Swapping nanobody residues against a LysR family regulator

The target is a LysR family transcriptional regulator from Hyphomicrobiales, or possibly one domain of it.

Target sequence: MNDQHTEEADVGEKHRDGLFVRVYFGDGRHVGPGMIDLLETIRAERSILSAAKKMGMSYRRAWLLIDEVGRNFREPVVETYPGRRGHGTDLTAFGERLIALFRAIEAKSAAATAQETAELRAALATEPVGGMDAPPATAKSAAKNASRRSGAR

The site combines a helical face, including Y59, R60, W63, L64 and D67, with a loop from F73 to P76 and a strand from V78 to T80. The binder is a 122-residue nanobody that meets it through three loops, CDR1, CDR2 and CDR3.

Starting binder: QVQLQESGGGLVQAGGSLRLSCTTSGFTSGIFAISWFRQAPGEEREFVGAIAWNEDFTYYADSVKGRFTISRDNAKNTFYLQMNSLKTEDTAVYYCAAVPGMSTRRDHYKYWGQGTQVTVSS

Computed backbone of the complex, before any changes:
Amino acid sequence: MNDQHTEEADVGEKHRDGLFVRVYFGDGRHVGPGMIDLLETIRAERSILSAAKKMGMSYRRAWLLIDEVGRNFREPVVETYPGRRGHGTDLTAFGERLIALFRAIEAKSAAATAQETAELRAALATEPVGGMDAPPATAKSAAKNASRRSGAR
Amino acid sequence: QVQLQESGGGLVQAGGSLRLSCTTSGFTSGIFAISWFRQAPGEEREFVGAIAWNEDFTYYADSVKGRFTISRDNAKNTFYLQMNSLKTEDTAVYYCAAVPGMSTRRDHYKYWGQGTQVTVSS
């Protein structure tokens, strides 16, 4: 089962800055940032339905993503409880740990590859050129200047 | 105390239909995914389908999609598995189960019924 969170509806990732990290376990199972984003949103909203709405996805899609990530592991990642209007949802202790591990992997990977990323940024053309149908970009160099500051970490 | 009890199993000819019931109690405060699992002789218990309490959202294993339908009757605290176009491969003990989270993984389910036998003859 592929991570359908990367469908076109997840447009925020089209302008991602930095690394995109996905962990594959060698047997078809994986954990990606979309799954972790959903868990973090559930933690904040204490409701799968509210989290799904906040992320612009259907409840069905959110349920499938939670199940996909949960099936990877021996412990569930969320649990439900009686709520004020029917139900609430919290992360399990394992769900919290999963988020912490994934975010640590992201942070350590970014730090470990900062020099290579800085070199790539220094090699960027002055302005982006869009896809086949995109118009020419106007001159702009602010992002290039920010990305040239390597080695500070 | 969450309790589940299946009923409605039996012998049915291939191509036929059967409806299983899962009567629930002890859900006074919980919102649970209710799922059906099945176990054929010599095999592990496998996921069949699930329904969320509040949204009538259902999800099915590929092997039964289009043939099985889960529904509920809130007034009776009962969940149903309607099985149509039955095949001999559907022969198994069928269980309903509940989890206070979301999962299709058997290990995550804490509450199980006793099971009801479905036998599909050719």
């Amino acid at each position: 089962m592929n991570d359908q969170h990367t469908e076109e509806a997840d447009v925020g990732e089209k302008h991602r800055d930095g690394l995109f990290v996905r962990v594959y376990f060698g047997d078809g199972r994986h954990v990606g940032p979309g799954m972790i984003d959903l868990l973090e949103t559930i933690r904040a909203e204490r409701s799968i339905l509210s989290a799904a709405k906040k992320m612009g996805m259907s409840y069905r899609r959110a349920w499938l993503l939670i199940d996909e990530v949960g099936r990877n592991f021996r412990e569930p990642v969320v649990e439900t409880y009686p709520g004020r209007r029917g139900h609430g949802t919290d992360l399990t202790a394992f769900g919290e740990r999963l988020i912490a591990l994934f975010r640590a992997i992201e942070a350590k990977s970014a730090a470990a590859t900062a020099q290579e990323t800085a070199e790539l940024r220094a090699a960027l053309a002055t302005e982006p050129v869009g896809g086949m149908d995109a118009p020419p970009a106007t001159a702009k160099s602010a992002a290039k200047n920010a990305s040239r500051r390597s080695g500070a970490r | 105390q969450v309790q589940l009890q299946e009923s409605g199993g039996g012998l049915v000819q291939a191509g036929g239909s059967l409806r299983l019931s899962c009567t629930t109690s002890g859900f006074t405060s919980g919102i649970f995914a209710i799922s059906w699992f099945r176990q054929a002789p010599g095999e592990e218990r496998e996921f069949v389908g699930a329904i969320a309490w509040n949204e009538d959202f259902t999800y099915y294993a590929d092997s039964v999609k289009g043939r099985f339908t889960i529904s509920r009757d809130n007034a009776k605290n009962t969940f149903y598995l309607q099985m149509n176009s039955l095949k001999t491969e559907d022969t198994a003990v069928y269980y309903c189960a509940a989890v206070p989270g979301m999962s299709t993984r058997r290990d995550h389910y804490k509450y199980w019924g006793q099971g009801t036998q479905v036998t599909v003859s050719s």

Each step makes one or two swaps in the template, meaning the best design so far. All structures and outcomes come from computed predictions, and none is measured.

Step 1 is F57Q, in CDR2. For this variant, the interface is predicted to be weaker. The binder's F57 lies against target Y59, R60 and W63, whereas the glutamine variant has no reliable placement. A polar amide is probably a poor substitute for a ring among these large side chains, and F57 stays.

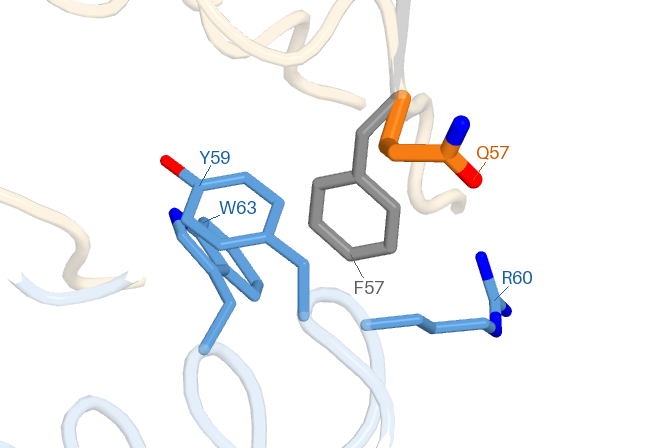
F57Q overlaid on the template's pose near target Y59, R60 and W63, with the old side chain gray, the new one orange and target residues blue. Dashes in these pictures mark polar contacts in a single prediction; the description keeps to bonds found in a majority of the models.

Step 2 tries F57P, and the prediction is weakened binding. No convincing pose emerges. Proline cannot reach as far as phenylalanine and also restricts the backbone, either of which could explain the loss.

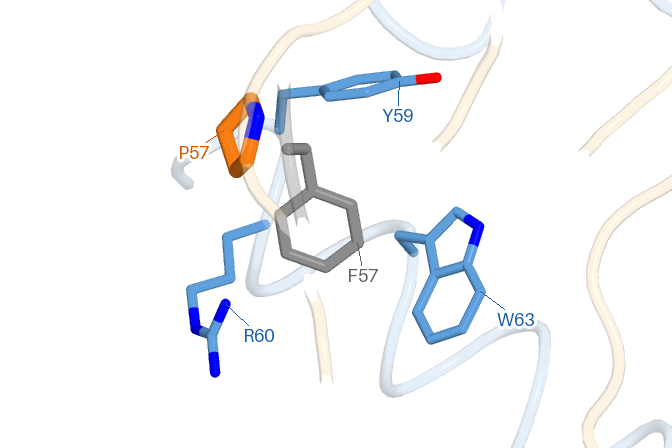
F57P overlaid on the template's pose, with target Y59, R60 and W63.

In step 3, if the binder is given H108E in CDR3, it is expected to bind worse. H108 touches target G70, E75 and P76 and hydrogen bonds to the backbone of F73 and R74. The variant's pose is uncertain, but a negative charge may sit badly near target E75 and the loop's carbonyls.

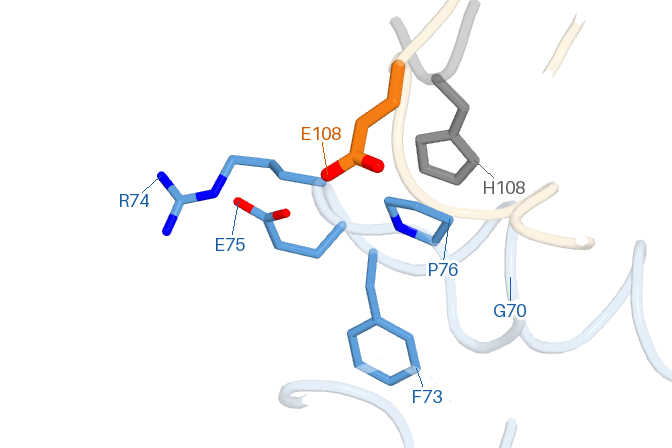
H108E overlaid on the template's pose, with target G70 and F73 to P76.

Step 4 makes P100N in CDR3, and its modelled effect is improved target engagement. P100 hydrogen bonds to target T80 through its backbone alone. Asparagine uses its side chain to bond with both the backbone and side chain of T80, which plausibly suits this polar strand better. The variant becomes the template.

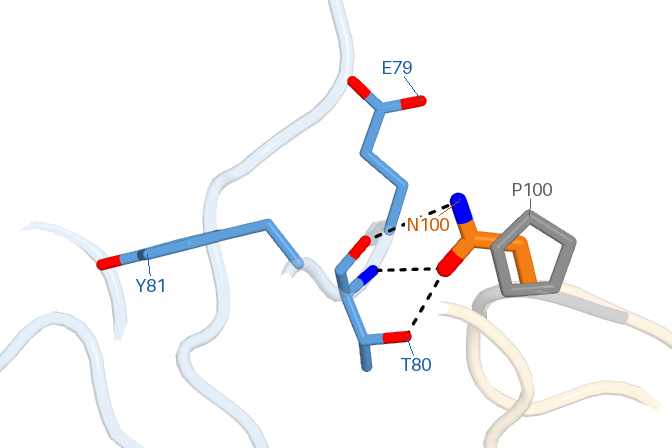
P100N beside target E79, T80 and Y81.

Step 5 pairs W53T in CDR2 with H108Q. It seems from the prediction that this variant binds far less strongly than the template. W53 rests on target H87, while H108 holds the F73 to P76 loop. With both changed, the binder cannot be placed reliably, and neither swap can be blamed alone.

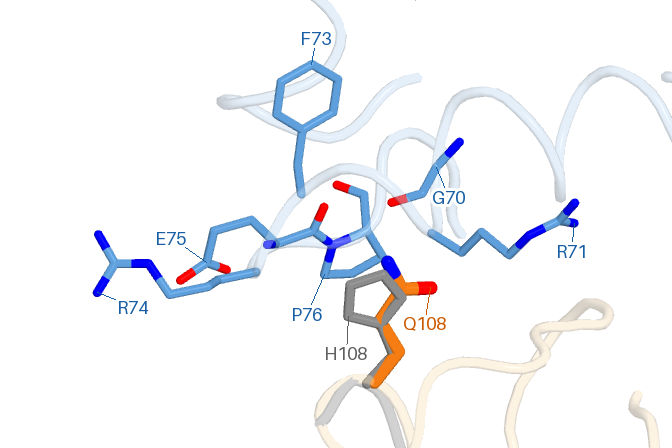
H108Q overlaid on the template's pose, with target G70, R71 and F73 to P76.

Step 6 is F57I, for which the computed interface is far weaker. In this template F57 contacts target R60, W63 and L64. Isoleucine is also hydrophobic yet yields no dependable pose, suggesting that the ring's size or flatness matters.

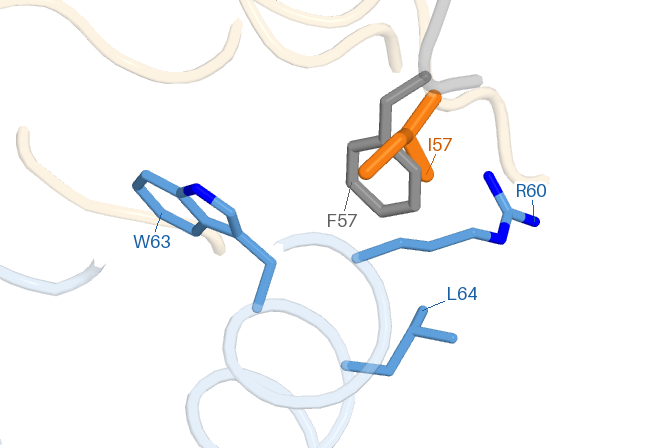
F57I beside target R60, W63 and L64.

Step 7 tries G101L in CDR3, and the prediction is greatly weakened binding. G101 only grazes target V78, E79 and T80. The variant has no settled pose, so the cause is unclear: leucine may crowd the strand or distort the binder's loop.

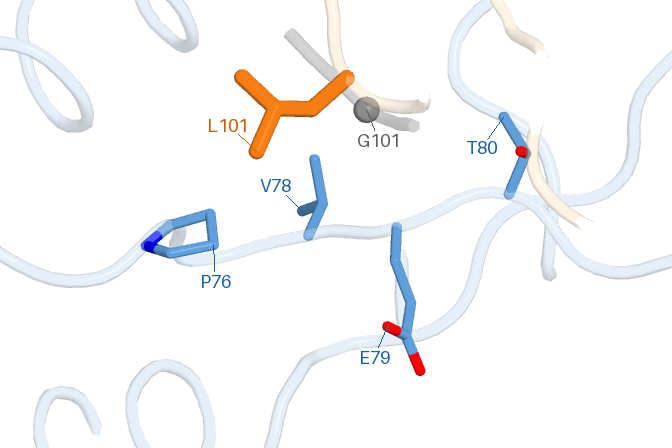
G101L beside target P76 and V78 to T80.

In step 8, if the binder is given G30L in CDR1 together with N100T, it is expected to bind far better. G30 hardly reaches target T80, whereas leucine packs against both T80 and H87. At binder position 100, threonine trades the bonds to target T80 for one to E79.

The whole pose also shifts. The binder's F32 gains contact with target I48 and D67, plus a backbone hydrogen bond to W63. Meanwhile binder F57 leaves target L64, binder T58 loses its bond to target R60, and binder M102 leaves target W63. The gain may reflect the new CDR1 packing, but the two swaps are not tested separately. Both enter the template.

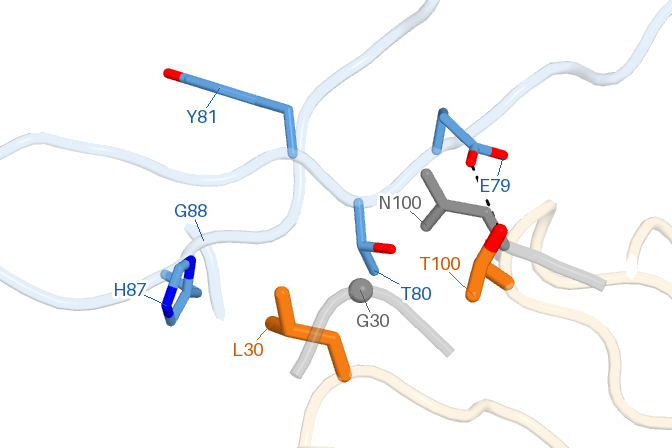
G30L and N100T beside target E79, T80, Y81 and H87.

Step 9 applies F57I to the new template, and modelled engagement is sharply reduced. F57 now lies against target Y59, R60 and W63, and isoleucine again leaves the placement uncertain. The preference for the ring apparently survives the shift.

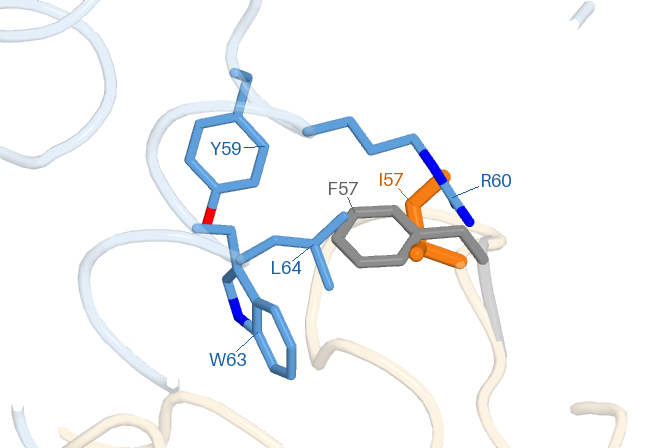
F57I overlaid on the template's pose, with target Y59, R60, W63 and L64.

Step 10 combines F57D and H108W, and the variant appears in the prediction to bind far less strongly. No trustworthy pose results. Aspartate puts a charge where the ring meets target W63, and tryptophan may be too bulky for histidine's place by target F73 and R74. Either or both could be responsible.

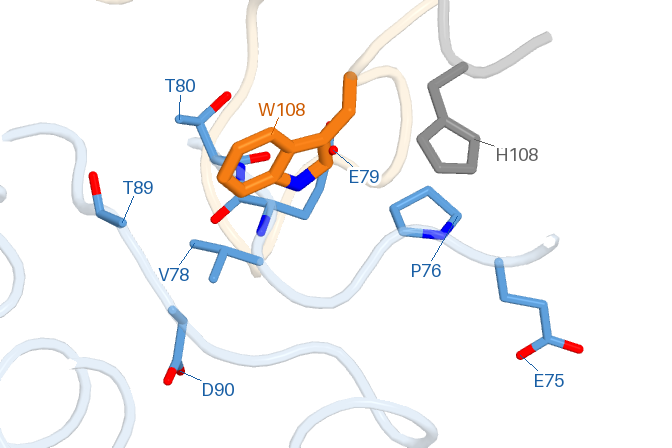
H108W overlaid on the template's pose, with target E75, P76, V78 to T80 and T89.

Step 11 is K110V, in CDR3. For this variant, the interface is predicted to be much weaker. K110 forms a salt bridge with target E79, which a short, uncharged valine cannot make. Losing that pairing is a likely cause, although the variant's pose is unresolved.

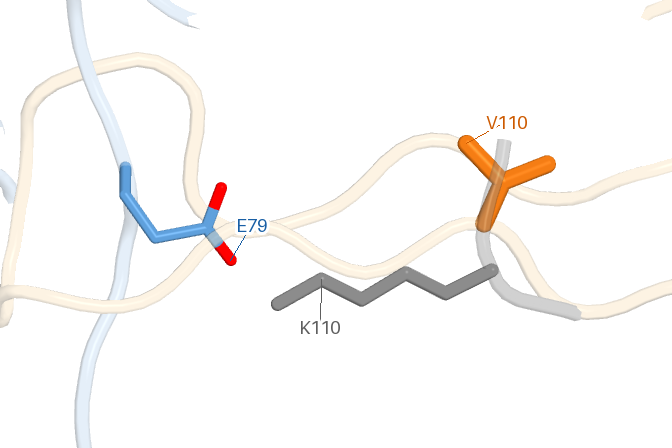
K110V overlaid on the template's pose, with target E79.

Step 12 tries H108N, and the computed verdict is much weaker binding. H108 bonds to the target backbone at F73 and R74 while leaning on R74, E75 and P76. Asparagine can also hydrogen bond but gives no reliable pose, perhaps because it lacks the ring's reach and packing surface.

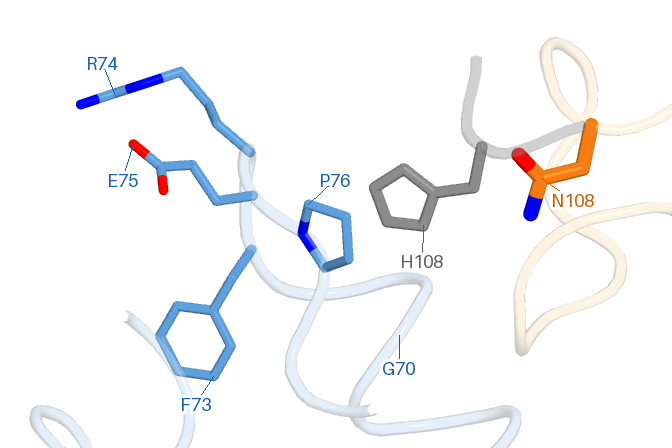
H108N beside target G70 and F73 to P76.

In step 13, if the binder is given G101S, it is expected to bind better. Glycine makes a backbone hydrogen bond to target E79, while serine instead nestles against P76. Elsewhere, binder F57 loses touch with target Y59. Given leucine's result on an earlier template, there seems to be room here for only a small side chain. S101 joins the template.

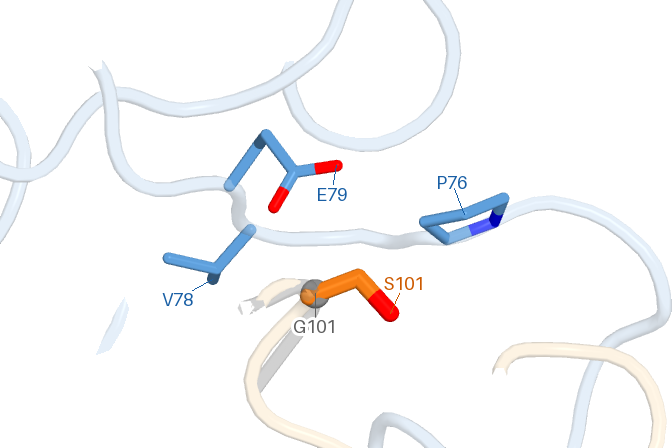
G101S beside target P76, V78 and E79.

Step 14 makes S103T and H108G, both in CDR3, and their modelled effect is far poorer engagement. S103 sits against target G70, and H108 binds the neighboring target loop. The variant cannot be positioned with confidence. Glycine removes the ring and threonine adds a methyl group, but this step cannot separate their effects.

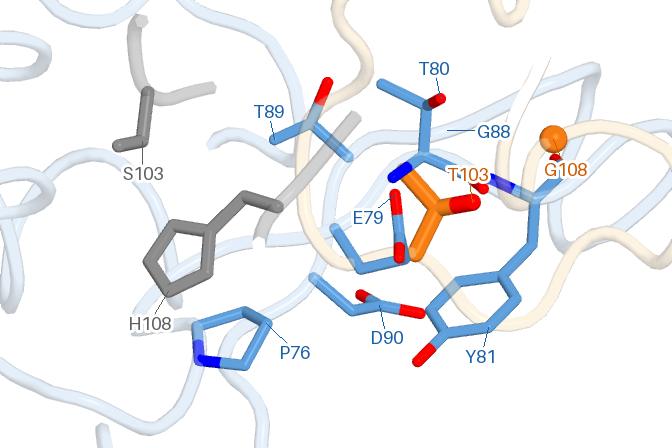
S103T and H108G overlaid on the template's pose, with target P76, E79 to Y81 and G88 to D90.

Step 15 returns to F57I, which seems by prediction to bind far less strongly than the template. F57 here covers target R60, W63 and L64, and its replacement produces no credible pose. The same result on three templates strengthens the case for a flat ring.

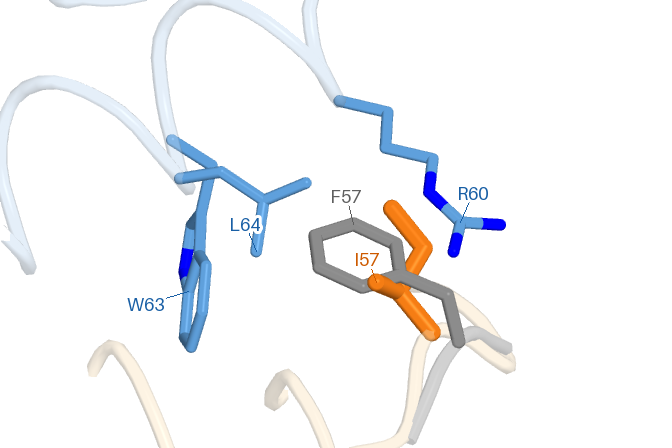
F57I overlaid on the template's pose, with target R60, W63 and L64.

Step 16 is T104W in CDR3, for which the computed interface is far weaker. T104 sits against target D67 and hydrogen bonds to it through both backbone and side chain. Tryptophan lacks the hydroxyl and is probably too large, though no firm pose confirms a clash.

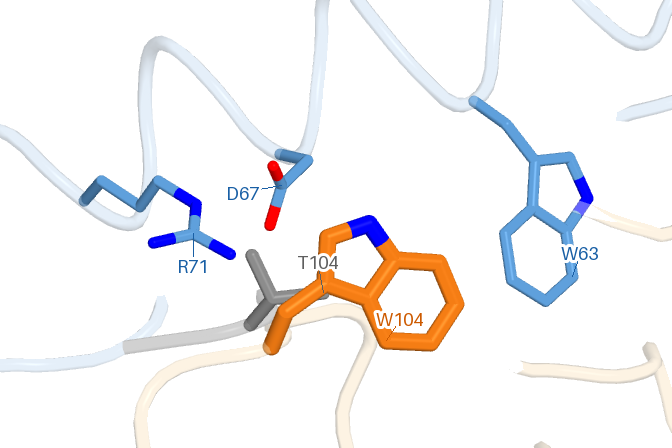
T104W beside target W63, D67 and R71.

Step 17 tries H108G alone, and the prediction is greatly weakened binding. Glycine has no side chain to bond with target F73 and R74 or to cover P76, and the placement becomes uncertain. This swap is thus enough for a large predicted loss without S103T.

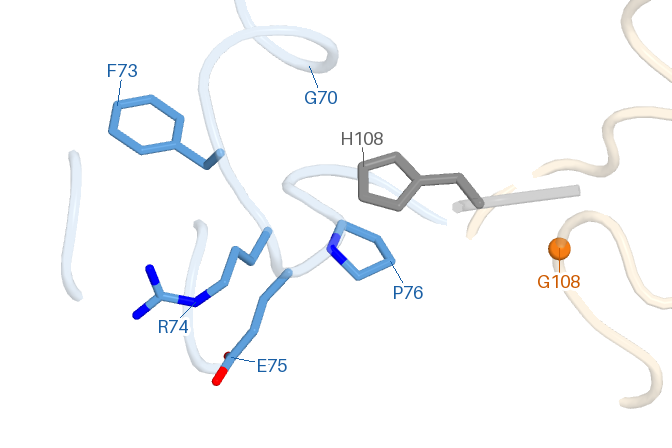
H108G overlaid on the template's pose, with target G70 and F73 to P76.

In step 18, if the binder is given M102P and S103T in CDR3, it is expected to bind far worse. M102 contacts target I48, V78 and T89, and proline keeps the first two while exchanging T89 for W63 and I66. Binder position 103 gives up target G70 and only brushes D67.

Elsewhere, binder L30 loses its packing against target T80, and binder F32 loses target I66 and its bond to W63. Binder F32, N54 and Y59 gain contacts with target T80, H87 and L64, respectively. These mixed changes do not clearly explain so large a drop, and neither swap is kept.

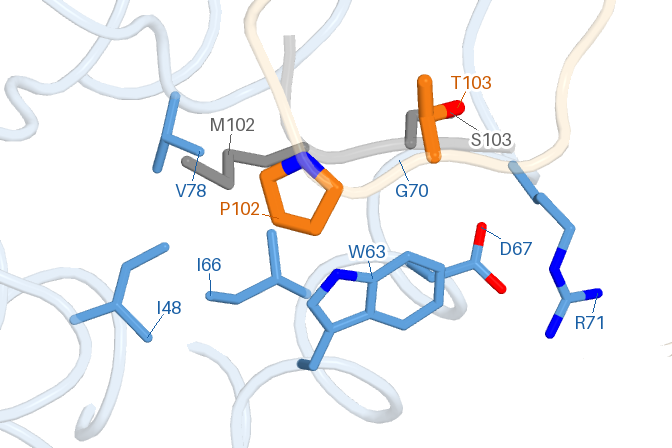
M102P and S103T beside target I48, W63, I66, D67, G70 and V78.

The best design is the template from step 13, carrying G30L, P100T and G101S relative to the start. It is predicted to bind far better than the starting binder, with moderate confidence in the modelled interface.

Final binder: QVQLQESGGGLVQAGGSLRLSCTTSGFTSLIFAISWFRQAPGEEREFVGAIAWNEDFTYYADSVKGRFTISRDNAKNTFYLQMNSLKTEDTAVYYCAAVTSMSTRRDHYKYWGQGTQVTVSS

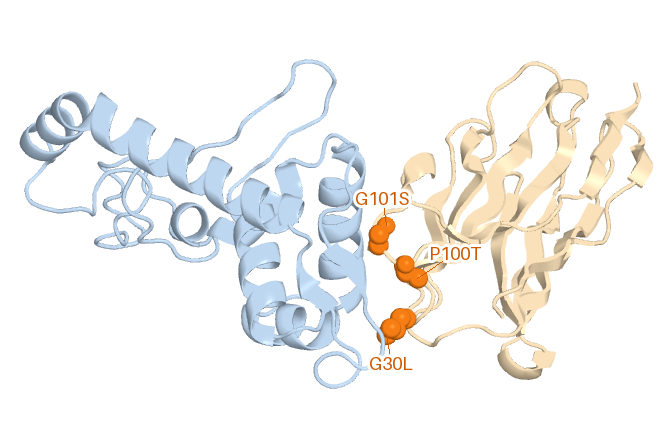
The final complex, with the target pale blue, the binder pale orange and the side chains that differ from the start as orange spheres.

Against this target, the predictions favor a binder that covers the helical face with hydrophobic side chains and meets the adjoining loop and strand with well-placed polar ones. The best supported choices are phenylalanine at binder position 57, against target R60, W63 and L64, and histidine at 108, bonded to the backbone of target F73 and R74. Single swaps also support a small hydroxyl-bearing residue at 104 for target D67 and a positive charge at 110 for target E79.

Near the strand, the predictions favor the binder's L30 and T100 as a pair, with a small serine at 101. Its F32 and M102 supply packing around target I48, though neither is tested alone. The swaps to avoid are those that remove the ring at 57, replace the histidine at 108, drop the charge at 110, or put a bulky side chain at 101 or 104.